A binder for the acyl carrier protein of Alphaproteobacteria faces a mixed chemical problem. The site is mostly helical, and its nonpolar side chains, which gain from being shielded from water, lie beside acidic ones, which are costly to bury without a polar partner. Every structure and outcome described here is a model's prediction rather than an experimental finding.

Target sequence: MTTPLTDAETLRAWLKSYISAVLDLEADTVSTAVPFDSYGLDSVEAVIMAGVMEEEFSIRIDPTMVFEDPSIDGLVKALQGAGLVR

Starting binder, a nanobody: QVQLVESGGGLVQAGGSLRLSCAASGFAVSDAHSRWYRQAPGKEREWVAAILAGGGGTYYADSVKGRFTISRDNAKNTVYLQMNSLKPEDTAVYYCNVLRLEPDGIFEQYWGQGTQVTVSA

Folding the sequences together gives this model.
Amino acid sequence: MTTPLTDAETLRAWLKSYISAVLDLEADTVSTAVPFDSYGLDSVEAVIMAGVMEEEFSIRIDPTMVFEDPSIDGLVKALQGAGLVR
Amino acid sequence: QVQLVESGGGLVQAGGSLRLSCAASGFAVSDAHSRWYRQAPGKEREWVAAILAGGGGTYYADSVKGRFTISRDNAKNTVYLQMNSLKPEDTAVYYCNVLRLEPDGIFEQYWGQGTQVTVSA
């Protein structure tokens, strides 16, 4: 086993840090419940974010997971449903 | 100290090629997610290409796909942007950018000062 499953809270914190850094926002202004585009993360950057996550956590992410419910909570839920996140 | 220095810009005729370099110091480019952005006069800065840490792959904006190639030379600690089939619309200041996950678990961005690319008709 090369990488254990990360938990949802760790992943939410990681996503908030990533998005806030990329968009130059305060981390506490990045809501986990709202769509990515509400604070300016466009679809291209969301795909790149999934690629960064694949590298950092050594997992495979279907790009469509980012768009079906395009929020931090939605992505975490999709990854949980796929067995990639606890 | 993290530092990024772009070079390789210049004046070139449409259809020509240029290779941009981004020399990094203070970290290993293999451990960072590297990007190129550009900003044309009177326009907002736009993303052009990305090369992820490790073997994570490359990504391109639709406007440059098939013409530009991002690459990395870990031994020289340098990121490149090979620009082929250049168009006047590619005229911009090109910026190297890295996104690093710092030891405290927080992502940080770093920017170079930019290099001018001018494509004449």

Residues are numbered sequentially along each chain, without an antibody numbering scheme. The starting design is the first running best, and mutations are always in the binder.

In comparison to the running best, the variant carrying Phe107→Leu shows a large predicted loss of affinity. Phe107, in CDR3, lies against the target's Trp14, Ser17 and Tyr18, and its backbone hydrogen-bonds to Ser17. With leucine, the binder cannot be placed reliably, so there are no new contacts to read. Leucine is still hydrophobic, which suggests that the size or flatness of the ring matters.

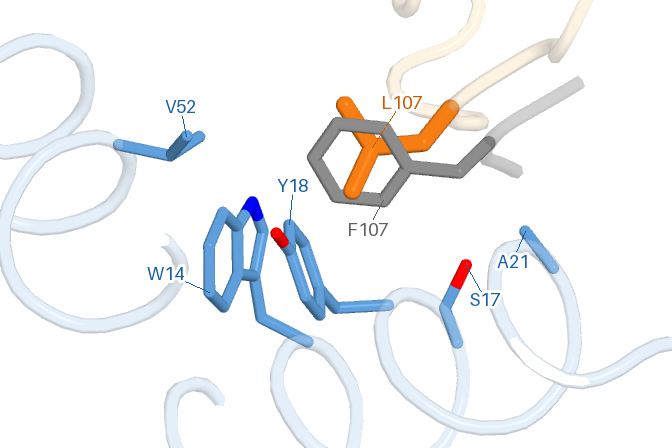
Phe107→Leu beside the target's Trp14, Ser17 and Tyr18, with the old side chain gray, the new one orange and target residues blue. Throughout, dashed lines are the polar contacts of just the one model drawn; the text follows the consensus of the predictions, so the two can differ.

Phe107→Ile probably gives a far worse binder. Isoleucine reaches the target's Trp14, Tyr18 and Ala21 but loses both contacts with Ser17. Elsewhere, the binder's Gln109 stops packing on Ala21, and its Tyr59 picks up Val47. A branched aliphatic group seems a poor substitute for a ring beside two aromatic residues.

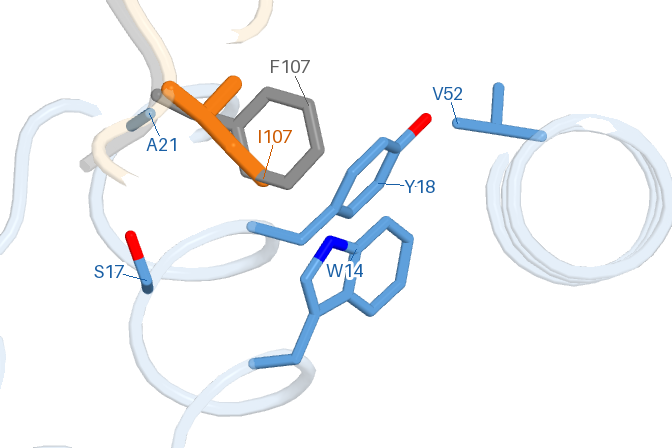
Phe107→Ile with the target's Trp14, Ser17, Tyr18 and Ala21.

Together, Arg35→His and Gln109→Lys make predicted binding stronger. Position 35, in CDR1, only trades a glancing contact with the target's Val22 for one with Ile48. In CDR3, Gln109 packed on the target's Ala21 and hydrogen-bonded to its backbone. Lysine gives up the packing, but bonds to the backbones of both Ala21 and Val22 and forms a salt bridge with Asp24. Its ammonium group suits this cluster of oxygens, although the gain cannot be assigned to either mutation alone. Both enter the running best.

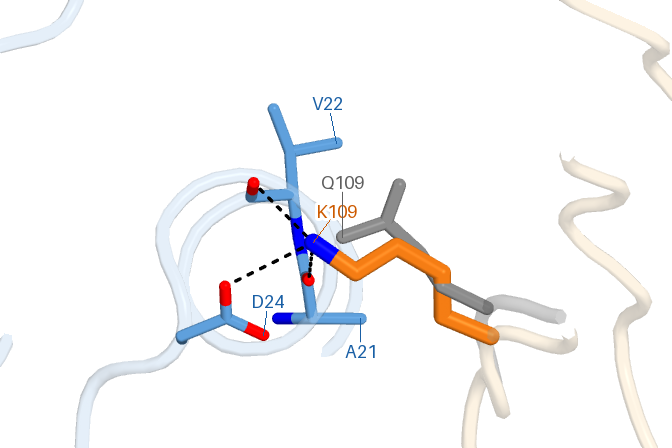
Gln109→Lys with the target's Ala21, Val22 and Asp24.

Pairing Gly105→Ser with Phe107→Leu seems to hurt predicted binding badly. Gly105, in CDR3, only grazes the target's Ser17, and the variant has no dependable bound structure. Leu107 was already damaging alone, so this says little about serine.

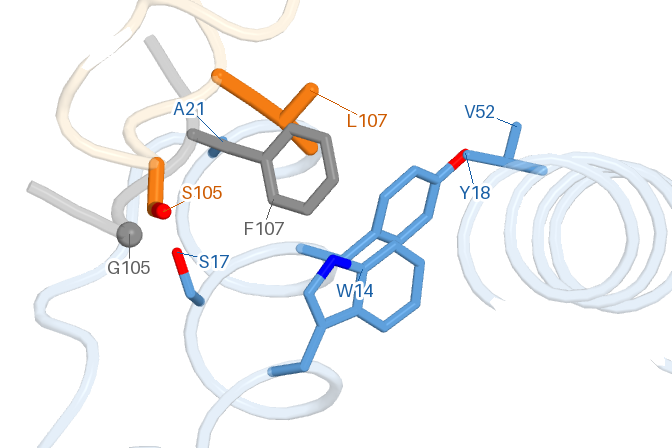
Gly105→Ser and Phe107→Leu with the target's Trp14, Ser17 and Tyr18.

Once Gly55→Arg is introduced, the nanobody is expected to become a tighter binder. This CDR2 glycine hardly met the target's Glu55. Arginine forms salt bridges with Glu54 and Glu55, lies along Glu55, and makes a backbone hydrogen bond to it, while the binder's Gly56 loses its own. Pairing a long cation with two carboxylates apparently outweighs the approach to the target's positive Arg60. The mutation is kept.

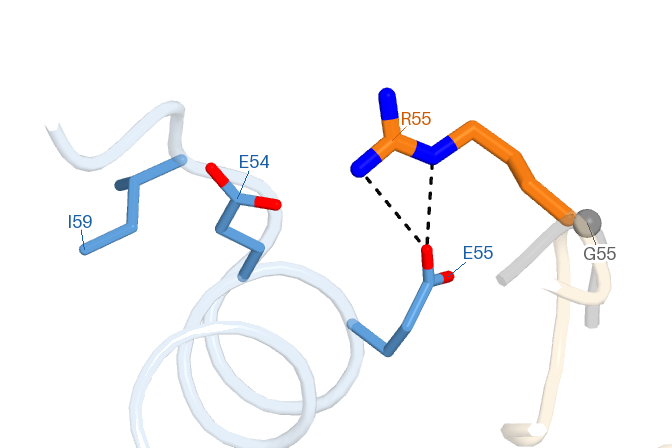
Gly55→Arg with the target's Glu54, Glu55 and Ile59.

In the variant with Ala53→Gly and Ile106→Glu, the binder's modelled hold on the target is stronger. Position 53, in CDR2, just brushes the target's Glu55 before and after. In CDR3, Ile106 scarcely reached the target's Ser17, whereas glutamate hydrogen-bonds to it. An acceptor for the serine hydroxyl is a plausible explanation, but the glycine could also help by freeing its loop. Both are carried forward.

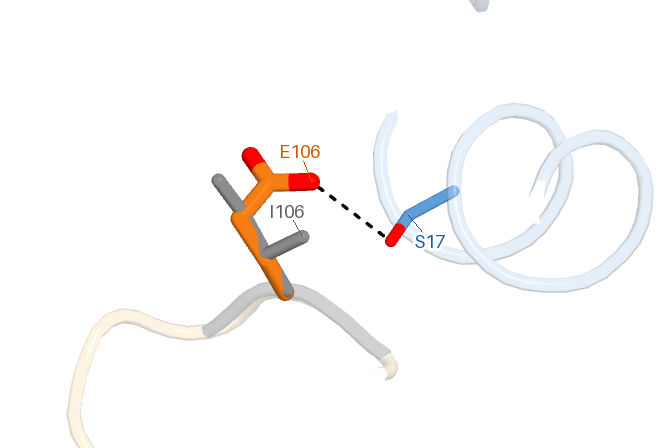
Ile106→Glu with the target's Ser17.

Compared with the running best, the binder carrying His33→Val shows a predicted loss of affinity. His33, in CDR1, rests on the target's Val52 and hydrogen-bonds to Glu56. Valine keeps only the nonpolar contact. The binder's Leu52 also loses Val52, and Arg55 loses its backbone bond, which new packing by Tyr59 and Leu99 does not appear to offset. This position seems to need a side chain that can both pack and hydrogen-bond, so histidine stays.

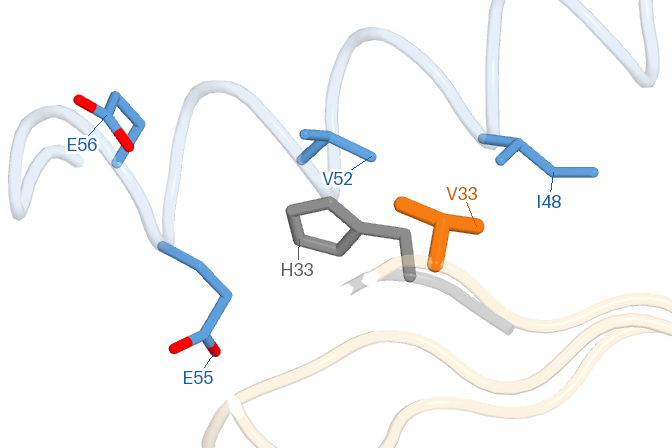
His33→Val with the target's Ile48, Val52, Glu55 and Glu56.

Asp31→Tyr with Phe107→Asp probably yields a much worse binder. Asp31, in CDR1, lies at the fringe near the target's Glu56, and no trustworthy complex emerges for the variant. Putting a small carboxylate where a ring covered the target's Trp14 and Tyr18 is the likelier cause, though the tyrosine's effect is unresolved.

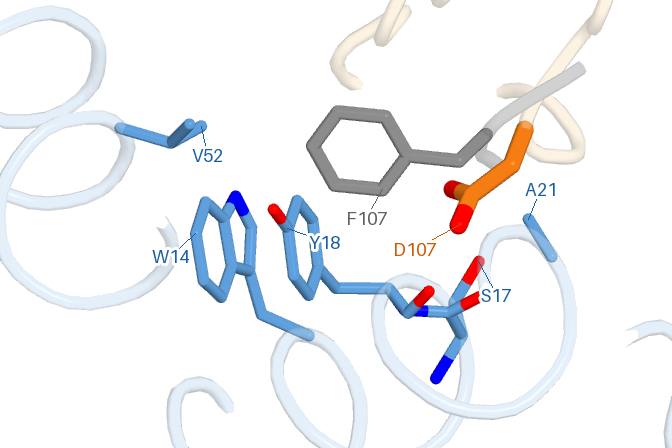
Phe107→Asp, laid onto the earlier design's pose, with the target's Trp14, Ser17 and Tyr18.

Tyr59→Glu and Leu99→Tyr make computed binding far weaker. In the running best, Tyr59 of CDR2 covers the target's Ile48, and Leu99 of CDR3 sits against Tyr18. The variant's position on the target is uncertain. A charge beside isoleucine could be unfavorable, and tyrosine could crowd the space that leucine fills; either or both may be responsible.

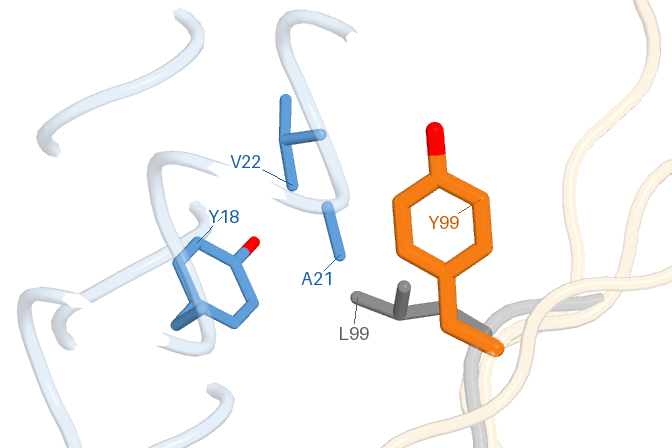
Leu99→Tyr, laid onto the earlier design's pose, with the target's Tyr18, Ala21 and Val22.

The combination of Gly54→Asp and Arg55→Ser seems to hurt predicted binding severely. Serine still packs on and hydrogen-bonds to the target's Glu55, but both salt bridges disappear. Asp54 replaces a faint contact with packing and a backbone bond, yet brings its negative charge close to that same glutamate. The binder's His33 also loses its bond to Glu56. Extra contacts apparently cannot compensate when attraction turns into repulsion.

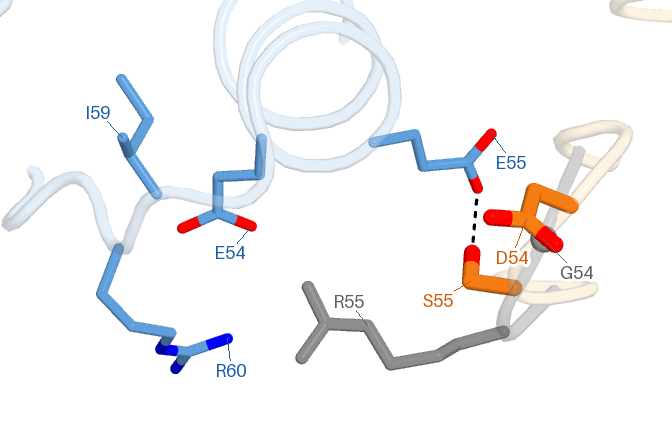
Gly54→Asp and Arg55→Ser with the target's Glu54, Glu55 and Arg60.

Once Gly53→Ala and Arg55→Gly restore two starting residues, the nanobody is predicted to be a weaker binder. Position 53 remains marginal. Gly55 forfeits the salt bridges to the target's Glu54 and Glu55, although the binder's Gly56 regains its backbone bond. This agrees with the earlier gain from arginine alone.

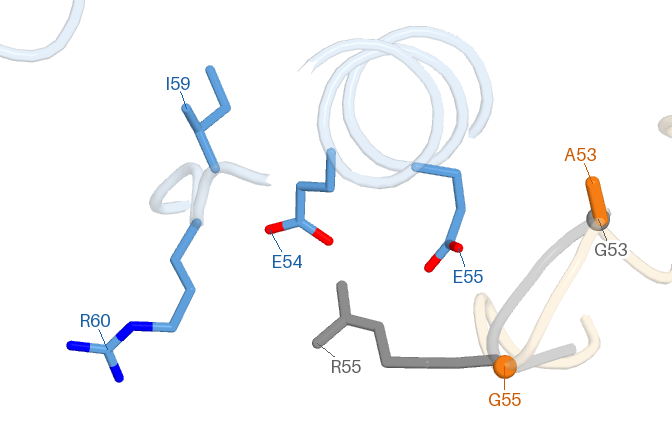
Gly53→Ala and Arg55→Gly with the target's Glu54, Glu55 and Arg60.

In the variant with Arg55→Tyr and Phe107→Leu, the expected hold on the target is much weaker. No credible binding arrangement is found. The mutations remove both the cation facing the target's glutamates and the ring facing Trp14 and Tyr18. Since Leu107 causes a large loss by itself, tyrosine cannot be judged separately.

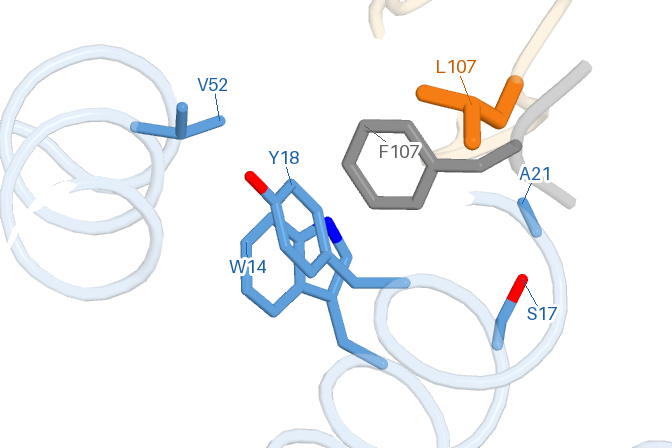
Phe107→Leu with the target's Trp14, Ser17 and Tyr18.

Relative to the running best, the binder carrying Arg55→Gly and Lys109→His shows a steep predicted loss of affinity. Gly55 retains only a backbone bond to the target's Glu55. His109 packs on Ala21 and bonds to its backbone, much as glutamine did, but misses Val22 and Asp24. Histidine is shorter than lysine and mostly uncharged at neutral pH. Losing salt bridges at both acidic patches probably accounts for the size of the drop.

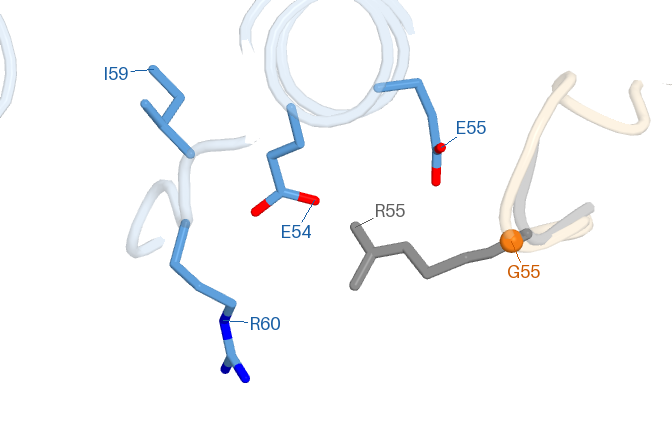
Arg55→Gly with the target's Glu54, Glu55 and Arg60.

Gly54→Asp with Glu106→Gln is probably a worse binder. Glutamine preserves the hydrogen bond to the target's Ser17. Asp54 gains a backbone bond to Glu55, and the binder's His33, Leu52 and Gly56 add contacts, but Arg55 loses its packing and salt bridge with Glu55. The aspartate may be disturbing its neighbor, though the loss of charge at 106 could also contribute.

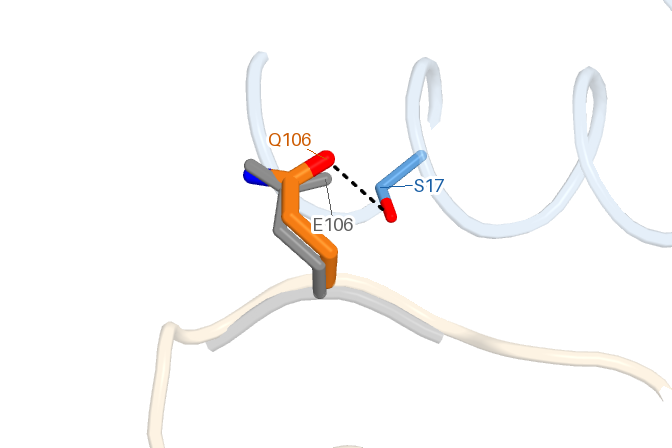
Glu106→Gln with the target's Ser17.

Leu52→Ile and Leu101→Phe make predicted binding weaker. Leu52, in CDR2, lies over the target's Gly51 and Val52; isoleucine keeps Val52 but exchanges Gly51 for Glu55. In CDR3, phenylalanine turns a light touch on the target's Trp14 into packing. Leucine's shape may better fit the space over the glycine, but the contacts do not clearly explain the loss.

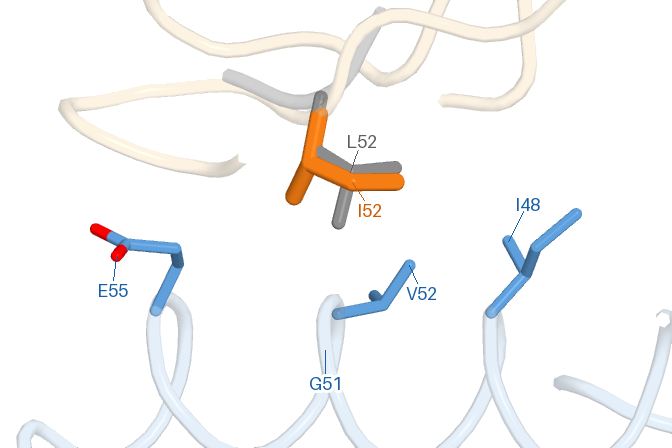
Leu52→Ile with the target's Ile48, Gly51, Val52 and Glu55.

Gly53→His with Arg55→His seems to hurt computed binding greatly. His53 still makes almost no contact with the target's Glu55. His55 keeps the backbone bond but loses the packing and both salt bridges, probably lacking arginine's reach and charge. Bulk at 53 may also strain the loop.

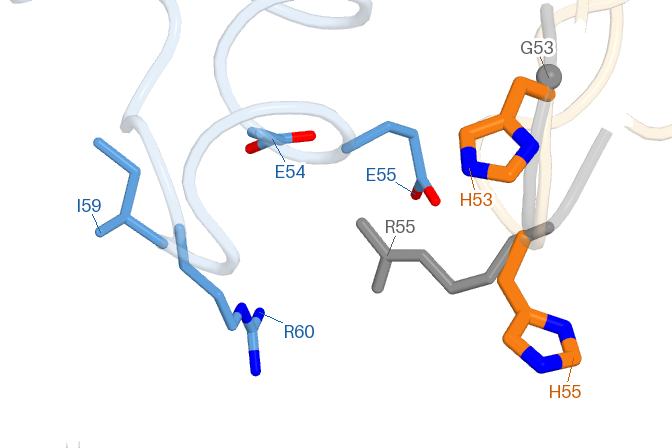
Gly53→His and Arg55→His with the target's Glu54, Glu55 and Arg60.

The best design overall carries Arg35→His, Ala53→Gly, Gly55→Arg, Ile106→Glu and Gln109→Lys. It is predicted to bind far better than the start, and its interface is modelled with confidence.

Final sequence: QVQLVESGGGLVQAGGSLRLSCAASGFAVSDAHSHWYRQAPGKEREWVAAILGGRGGTYYADSVKGRFTISRDNAKNTVYLQMNSLKPEDTAVYYCNVLRLEPDGEFEKYWGQGTQVTVSA

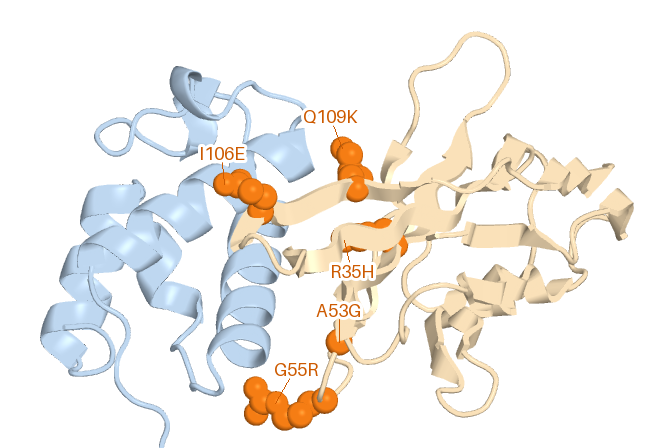
The whole final complex, with the target pale blue, the binder pale orange and side chains that differ from the start as orange spheres.

For this target, the predictions favor nonpolar packing on the helices together with long cations at the acidic patches. Binder position 107 prefers phenylalanine against the target's Trp14 and Tyr18, and position 55 prefers arginine against Glu54 and Glu55. His33 supplies both packing on Val52 and a hydrogen bond to Glu56. With support only from paired mutations, the predictions also favor lysine at 109 for Asp24 and the nearby backbone, and a hydrogen-bonding glutamate at 106 for Ser17. The binder's Leu52, Tyr59 and Leu99 cover the target's Gly51 and Val52, Ile48, and Tyr18 respectively, while framework Trp47, never varied, covers Val44 and Ile48.

The predictions argue against aliphatic or acidic residues at 107, against losing the polar group at 33 or the charge at 55, and, less directly, against aspartate at 54 beside the target's glutamates.